The starting design is a minibinder of 89 residues, modelled against an antibiotic biosynthesis monooxygenase from Desulfovibrionaceae. Its second and third strands lie against the target's strands and helices, with support from its loops and first helix.

Target sequence: METICVHVLFEARPGFGDRLAKVLLRLQDNSRKDSGCLQYDMHRLPDDPDQFMLYERWESQELLDAHLGAEHLAGVQKEMADVLVDKPLITIWNPLKGE

Starting design: RVETIVKFTRGGKPLFDLLLVTNGKDVAAWIWYYDLGVSDKLIKKALPDMGEIIKRLRKNANDKKSVKKVIKEFNFKEYGVDVEPEMHN

Here is the predicted structure of the unmutated complex.
Amino acid sequence: METICVHVLFEARPGFGDRLAKVLLRLQDNSRKDSGCLQYDMHRLPDDPDQFMLYERWESQELLDAHLGAEHLAGVQKEMADVLVDKPLITIWNPLKGE
Amino acid sequence: RVETIVKFTRGGKPLFDLLLVTNGKDVAAWIWYYDLGVSDKLIKKALPDMGEIIKRLRKNANDKKSVKKVIKEFNFKEYGVDVEPEMHN
């Protein structure tokens, strides 16, 4: 059973950074309560306040699937569609582990 | 590495996109909404089907033909929704 590591970049529309920050903090609080969430940490780029980074770790694909279908996430995604420049950039990572 | 965008439209207008990102094993997803005027009932019906689509696509997210086959199995046309995958490498 391998941890799933997800990296997400968000770009707010110019001047919408503070609005996005509030939404992302709400997403962070709710996601940390979802079953299987091992880590869900938001970051803001110091030199560009409209740029944000999220790092997630999940116990399993099944639990990540449940998160992806959660109503709180759907609500936040609807709010972010008016605030983001475009779809977030998502990449999936493997943890560096021994055998 | 592979990014698939599944576009959902109704009457030629975009409703939302399902963004699927995979490394060949794991899948992450995001729903990008275009029209928030879509009724709550339609959105609620689509969201349960989206979860099952994600589960069925995990092994096939790299293959447009396989994605289209899975989409056809959910019969979205019954809801007045057209679905078209677009794959980016």

The binder's third strand runs from Asp26, beside the target's Ile4 and Ile92, through Trp30 and Trp32 to Tyr33, which rests on the target's Gln77 and Lys78. All structures and binding effects here are computed and would need confirming by experiment. Each mutant is built on the incumbent, the best design so far, and compared with it.

Asp26His scores above the starting design and becomes the incumbent. The histidine keeps the aspartate's contacts with the target's Ile4 and Ile92 and also reaches Gln61, although binder Ala29 loses touch with the target's Leu68. A carboxylate is probably a poor neighbour for two isoleucines, especially with the target's Glu2 nearby.

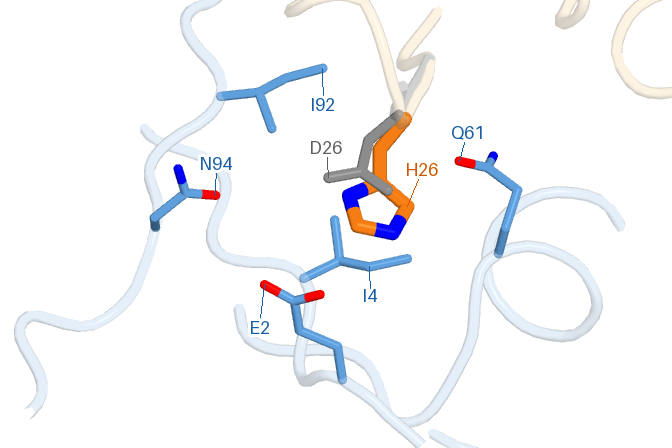
Asp26His among the target's Glu2, Ile4, Gln61 and Ile92, with the old side chain gray, the new one orange and target residues blue. These views use one predicted model apiece and draw its polar contacts as dashes; the text goes by what most predictions agree on, which may be fewer bonds.

Tyr33Phe is predicted to be advantageous and is carried forward. Either ring lies against the target's Gln77 and Lys78, so the hydroxyl seems dispensable. Around it, binder Leu36 gains a backbone hydrogen bond to Lys78, Leu19 meets the target's Lys87 and Ala29 regains Leu68, while Asp17 stops packing on Lys87 and Asp40 loses its salt bridge to Lys78. The benefit may lie in this resettling.

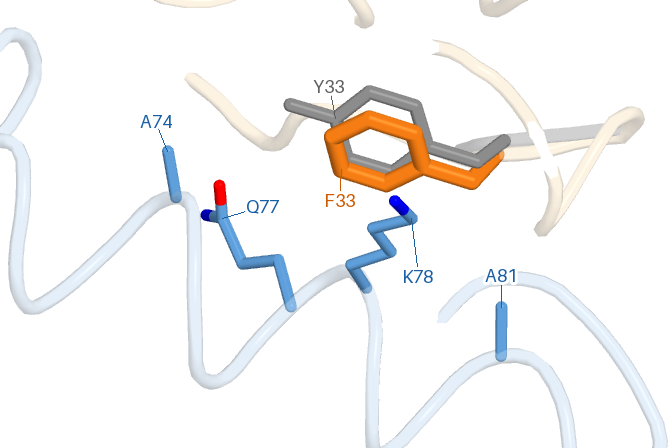
Tyr33Phe with the target's Ala74, Gln77, Lys78 and Ala81.

Leu47Phe, in the binder's first helix, is expected to hurt. Leucine sits against the target's Glu71 and Ala74, whereas phenylalanine finds no stable contact. The larger, rigid ring presumably fits this spot poorly.

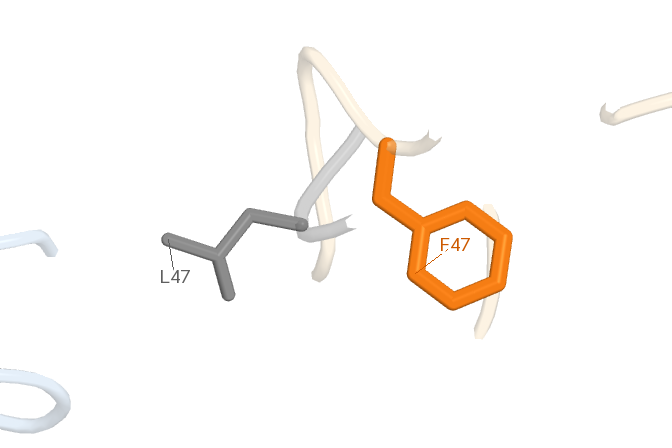
Leu47Phe, with the old binder laid onto the new pose and no target residue close enough to draw.

Met50Gln, a turn further along, scores far below the incumbent. Methionine has no lasting contact with the target here, and glutamine adds a hydrogen bond to the backbone of the target's Leu68. However, the binder's Leu19 and Ile31 lose their packing and Leu36 its hydrogen bond. A polar amide may disturb the hydrophobic packing that positions this helix, at a cost the new bond cannot repay.

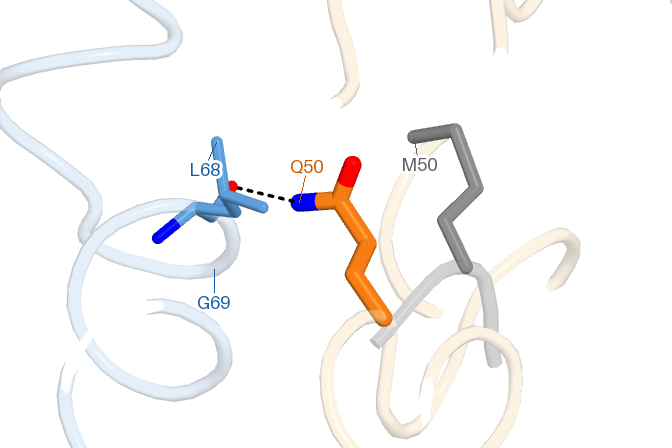
Met50Gln beside the target's Leu68 and Gly69.

At the binder's N-terminus, Arg1Trp underperforms in silico. Arginine lies against the target's Thr91, but tryptophan settles nowhere on the target, and binder Leu36 loses its hydrogen bond to Lys78 and its contact with Asp82. A flexible, charged side chain seems better suited to this end of the chain.

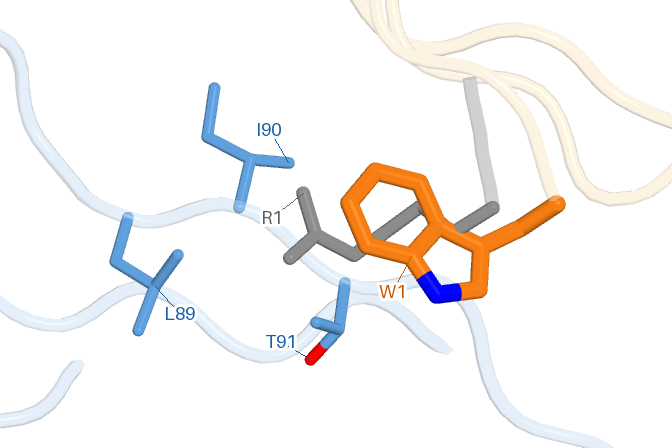
Arg1Trp near the target's Leu89, Ile90 and Thr91.

Asn23Ser, in the loop between the binder's second and third strands, is predicted to be harmful. Both residues touch the target's Ile92, and although binder His26 slips off Gln61, other contacts appear. The contacts give no clear explanation, but asparagine may support the turn better.

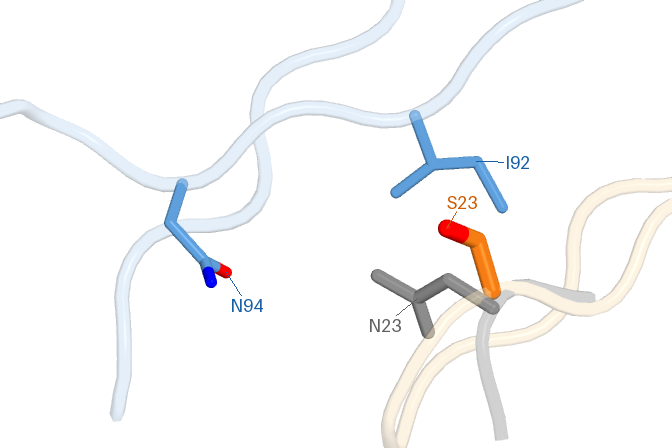
Asn23Ser with the target's Ile92 and Asn94.

Leu19Gln is predicted to be tolerated, with no real gain, so leucine stays. On the second strand, glutamine preserves the packing against the target's Lys87 and adds a hydrogen bond to the backbone of Pro88. That bond may only make up for the water the amide must shed.

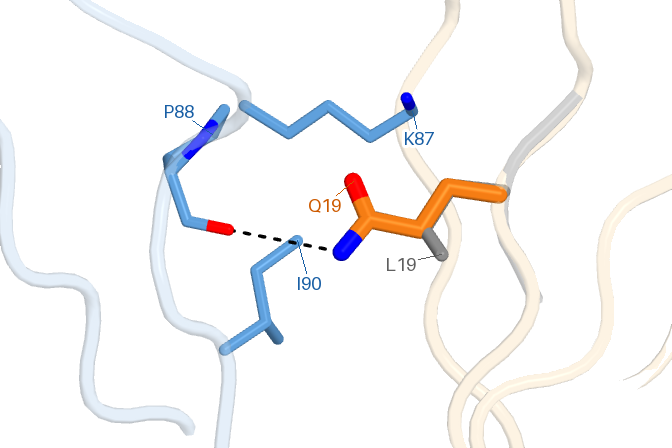
Leu19Gln beside the target's Lys87, Pro88 and Ile90.

Asp17Asn scores level with the incumbent and is not kept. The aspartate, on the same strand, only grazes the target's Lys87 at this stage. Asparagine makes no persistent contact, and binder Tyr34 loses its hydrogen bond to that lysine, so these polar links appear to count for little.

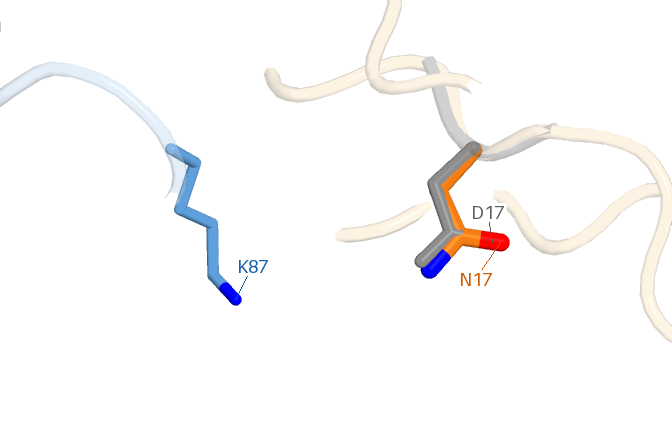
Asp17Asn near the target's Lys87.

His26Tyr is predicted to be harmless but no improvement, and histidine remains. Tyrosine covers the target's Ile4 and Gln61 as histidine does, and also touches Ile92, which histidine misses in this comparison. There is evidently room for a larger ring, but no reward for it.

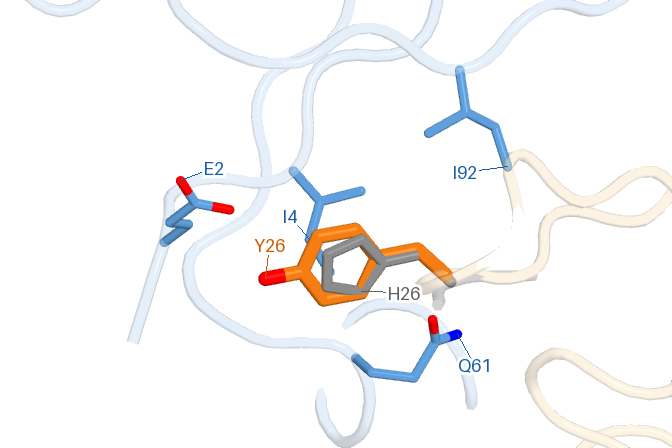
His26Tyr among the target's Glu2, Ile4, Gln61 and Ile92.

Ala28Leu, on the third strand, is predicted to be damaging. Alanine touches only the target's Ile92, while leucine also reaches Val6, Leu64 and Ile90. The chemistry matches, but the extra bulk may prop the surfaces apart, which would fit binder Leu19 losing contact with the target's Lys87.

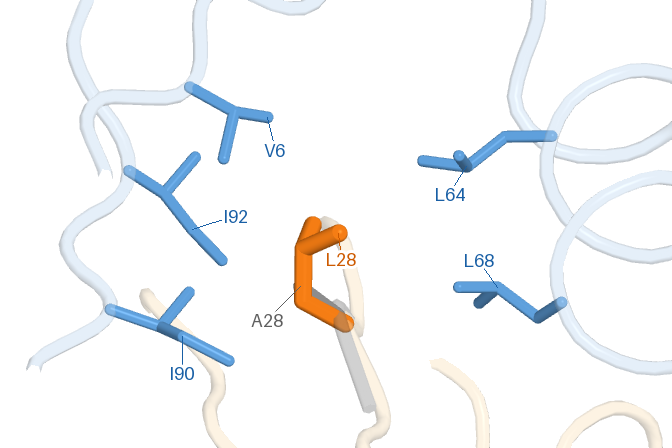
Ala28Leu with the target's Val6, Leu64, Leu68, Ile90 and Ile92.

Trp30Leu scores below the incumbent. The indole spans the target's Phe10, Gln77, Met80, Pro88 and Ile90, and leucine retains only Pro88 and Ile90. New hydrogen bonds from binder His26 and Ile31 do not make up for what is probably an underfilled hydrophobic pocket.

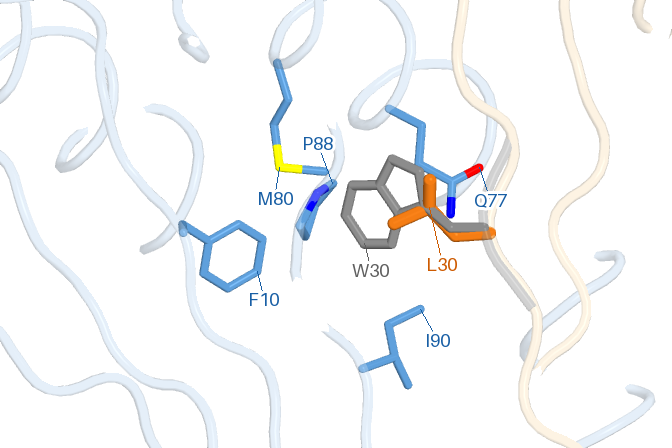
Trp30Leu among the target's Phe10, Gln77, Met80, Pro88 and Ile90.

Ile31Pro is expected to hurt badly. Proline still touches the target's Gln77, as isoleucine does, but it lacks an amide hydrogen and restricts the backbone, so it probably distorts the strand between the two tryptophans. Consistent with that, binder His26 leaves Gln61, Ala29 leaves Leu68, and Leu36 loses its hydrogen bond to Lys78.

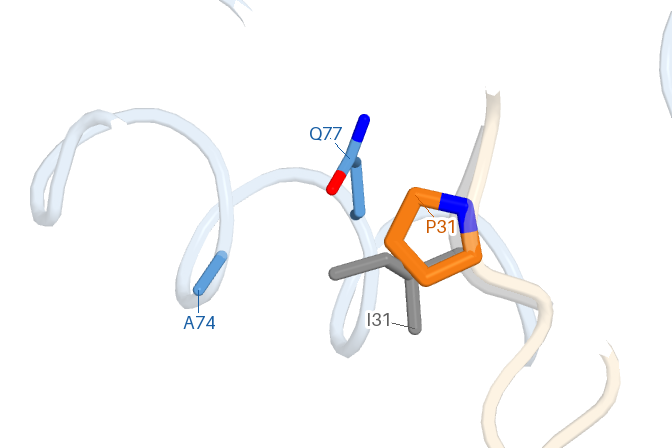
Ile31Pro beside the target's Ala74 and Gln77.

Asn23Ile underperforms in silico. Isoleucine adds the target's Thr91 to the existing Ile92 contact, while binder Lys44 loses Glu71. With both a smaller polar residue and a branched hydrophobic one scoring lower, asparagine's value may lie in the loop shape it allows.

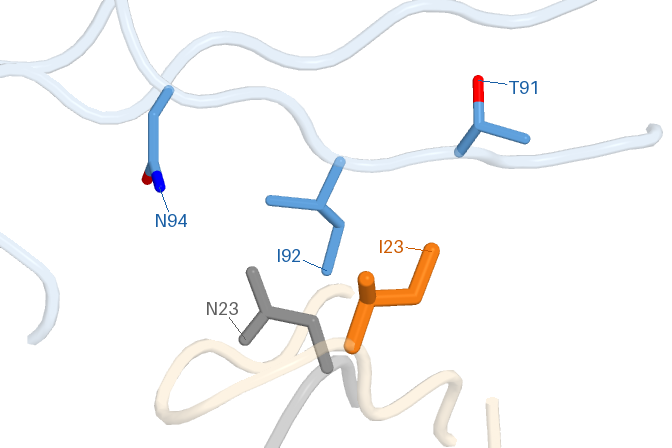
Asn23Ile with the target's Thr91, Ile92 and Asn94.

Thr22Ser is predicted to be harmful. Both side chains merely brush the target's Ile92, so local contacts explain little, though binder Leu47 does lose Glu71. Threonine's branching favors strand geometry and may steady the end of the second strand.

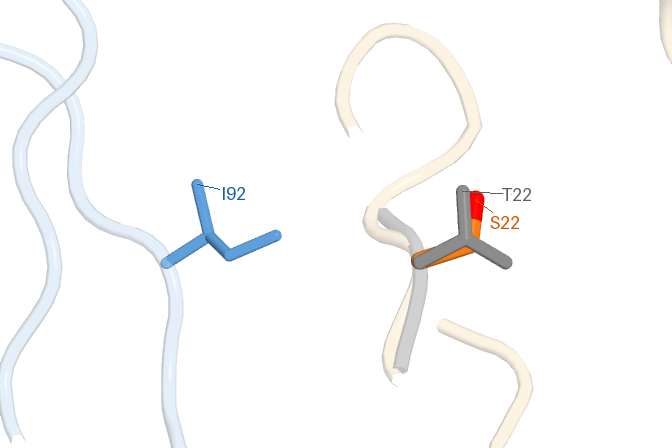
Thr22Ser near the target's Ile92.

His26Asp, which restores the original residue with Phe33 now present, scores below the incumbent. Aspartate lies on the target's Ile4 and Ile92 but gives up Gln61, again suggesting that a short, charged side chain is ill suited here.

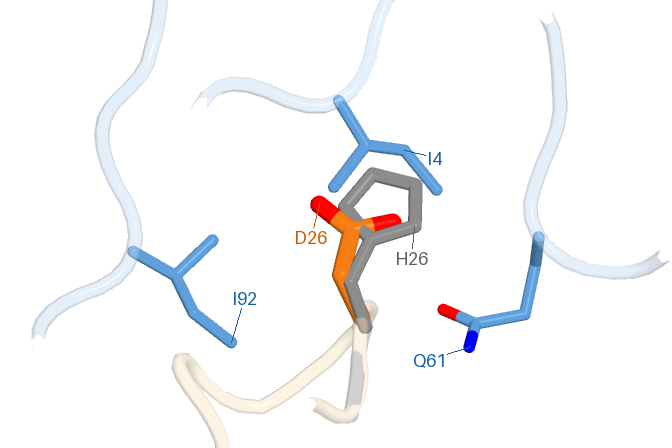
His26Asp with the target's Ile4, Gln61 and Ile92.

Asp49Leu outperforms the incumbent in silico and takes its place. Neither side chain makes sustained contact with the target, so the effect is probably indirect, perhaps because leucine favors the first helix more than aspartate does. Binder Met50 now meets the target's Leu68 in place of Ile54, Ala28 reaches Val6, and His26 exchanges packing on Gln61 for a hydrogen bond.

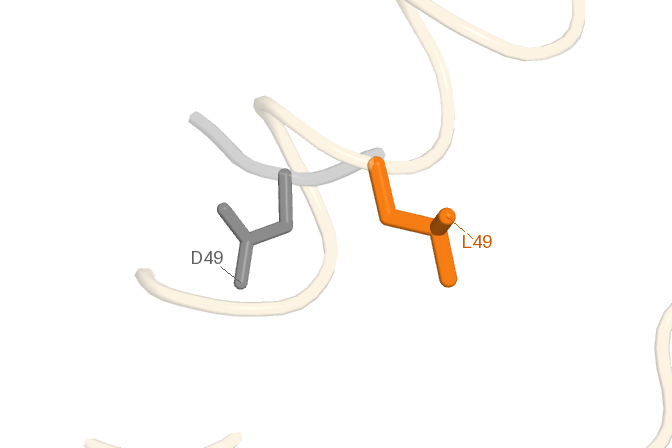
Asp49Leu, with no target residue close enough to draw.

His26Asn scores about the same as this incumbent, and histidine stays. Asparagine reproduces both the packing on the target's Ile4 and Ile92 and the hydrogen bond to Gln61. Since it is nearly the shape of aspartate, the charge looks like the original residue's drawback, and a ring appears unnecessary.

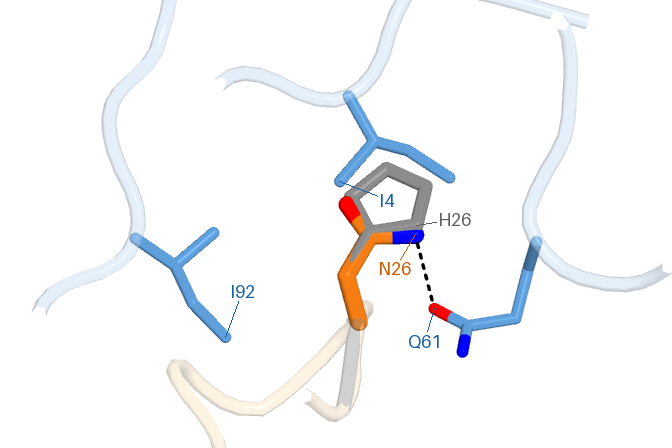
His26Asn with the target's Ile4, Gln61 and Ile92.

The best design overall is Asp26His + Tyr33Phe + Asp49Leu. It scores far above the starting design, and its interface is predicted with confidence.

Final design: RVETIVKFTRGGKPLFDLLLVTNGKHVAAWIWFYDLGVSDKLIKKALPLMGEIIKRLRKNANDKKSVKKVIKEFNFKEYGVDVEPEMHN

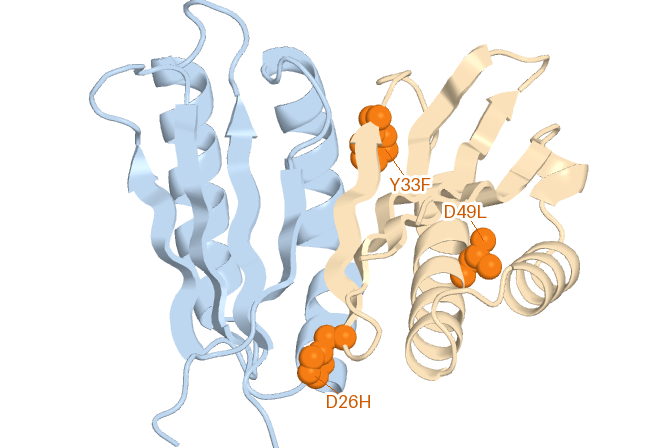
The whole final complex, with the target pale blue, the binder pale orange and the side chains that differ from the start as orange spheres.

For this target, the predictions favor an interface carried by an unbroken third strand. Binder position 26 wants a neutral side chain able to hydrogen bond, such as histidine, asparagine or tyrosine, beside the target's Ile4 and Gln61. Position 28 does better small, position 30 needs a large aromatic to span the target's Phe10, Met80 and Pro88, and position 33 prefers phenylalanine to tyrosine against Gln77 and Lys78. Binder Trp32 also packs broadly, from the target's Ala81 to Pro88, though it is never varied.

In the binder's first helix, the predictions favor leucine at 47 against the target's Glu71 and Ala74, methionine at 50 by Leu68, and leucine at 49, away from the interface. Binder Arg1, Thr22 and Asn23 are best retained, while positions 17 and 19 accept amides. They argue against aspartate at 26, proline in the third strand, glutamine at 50 and extra bulk at 28 or 47, even where such a mutation brings a new contact.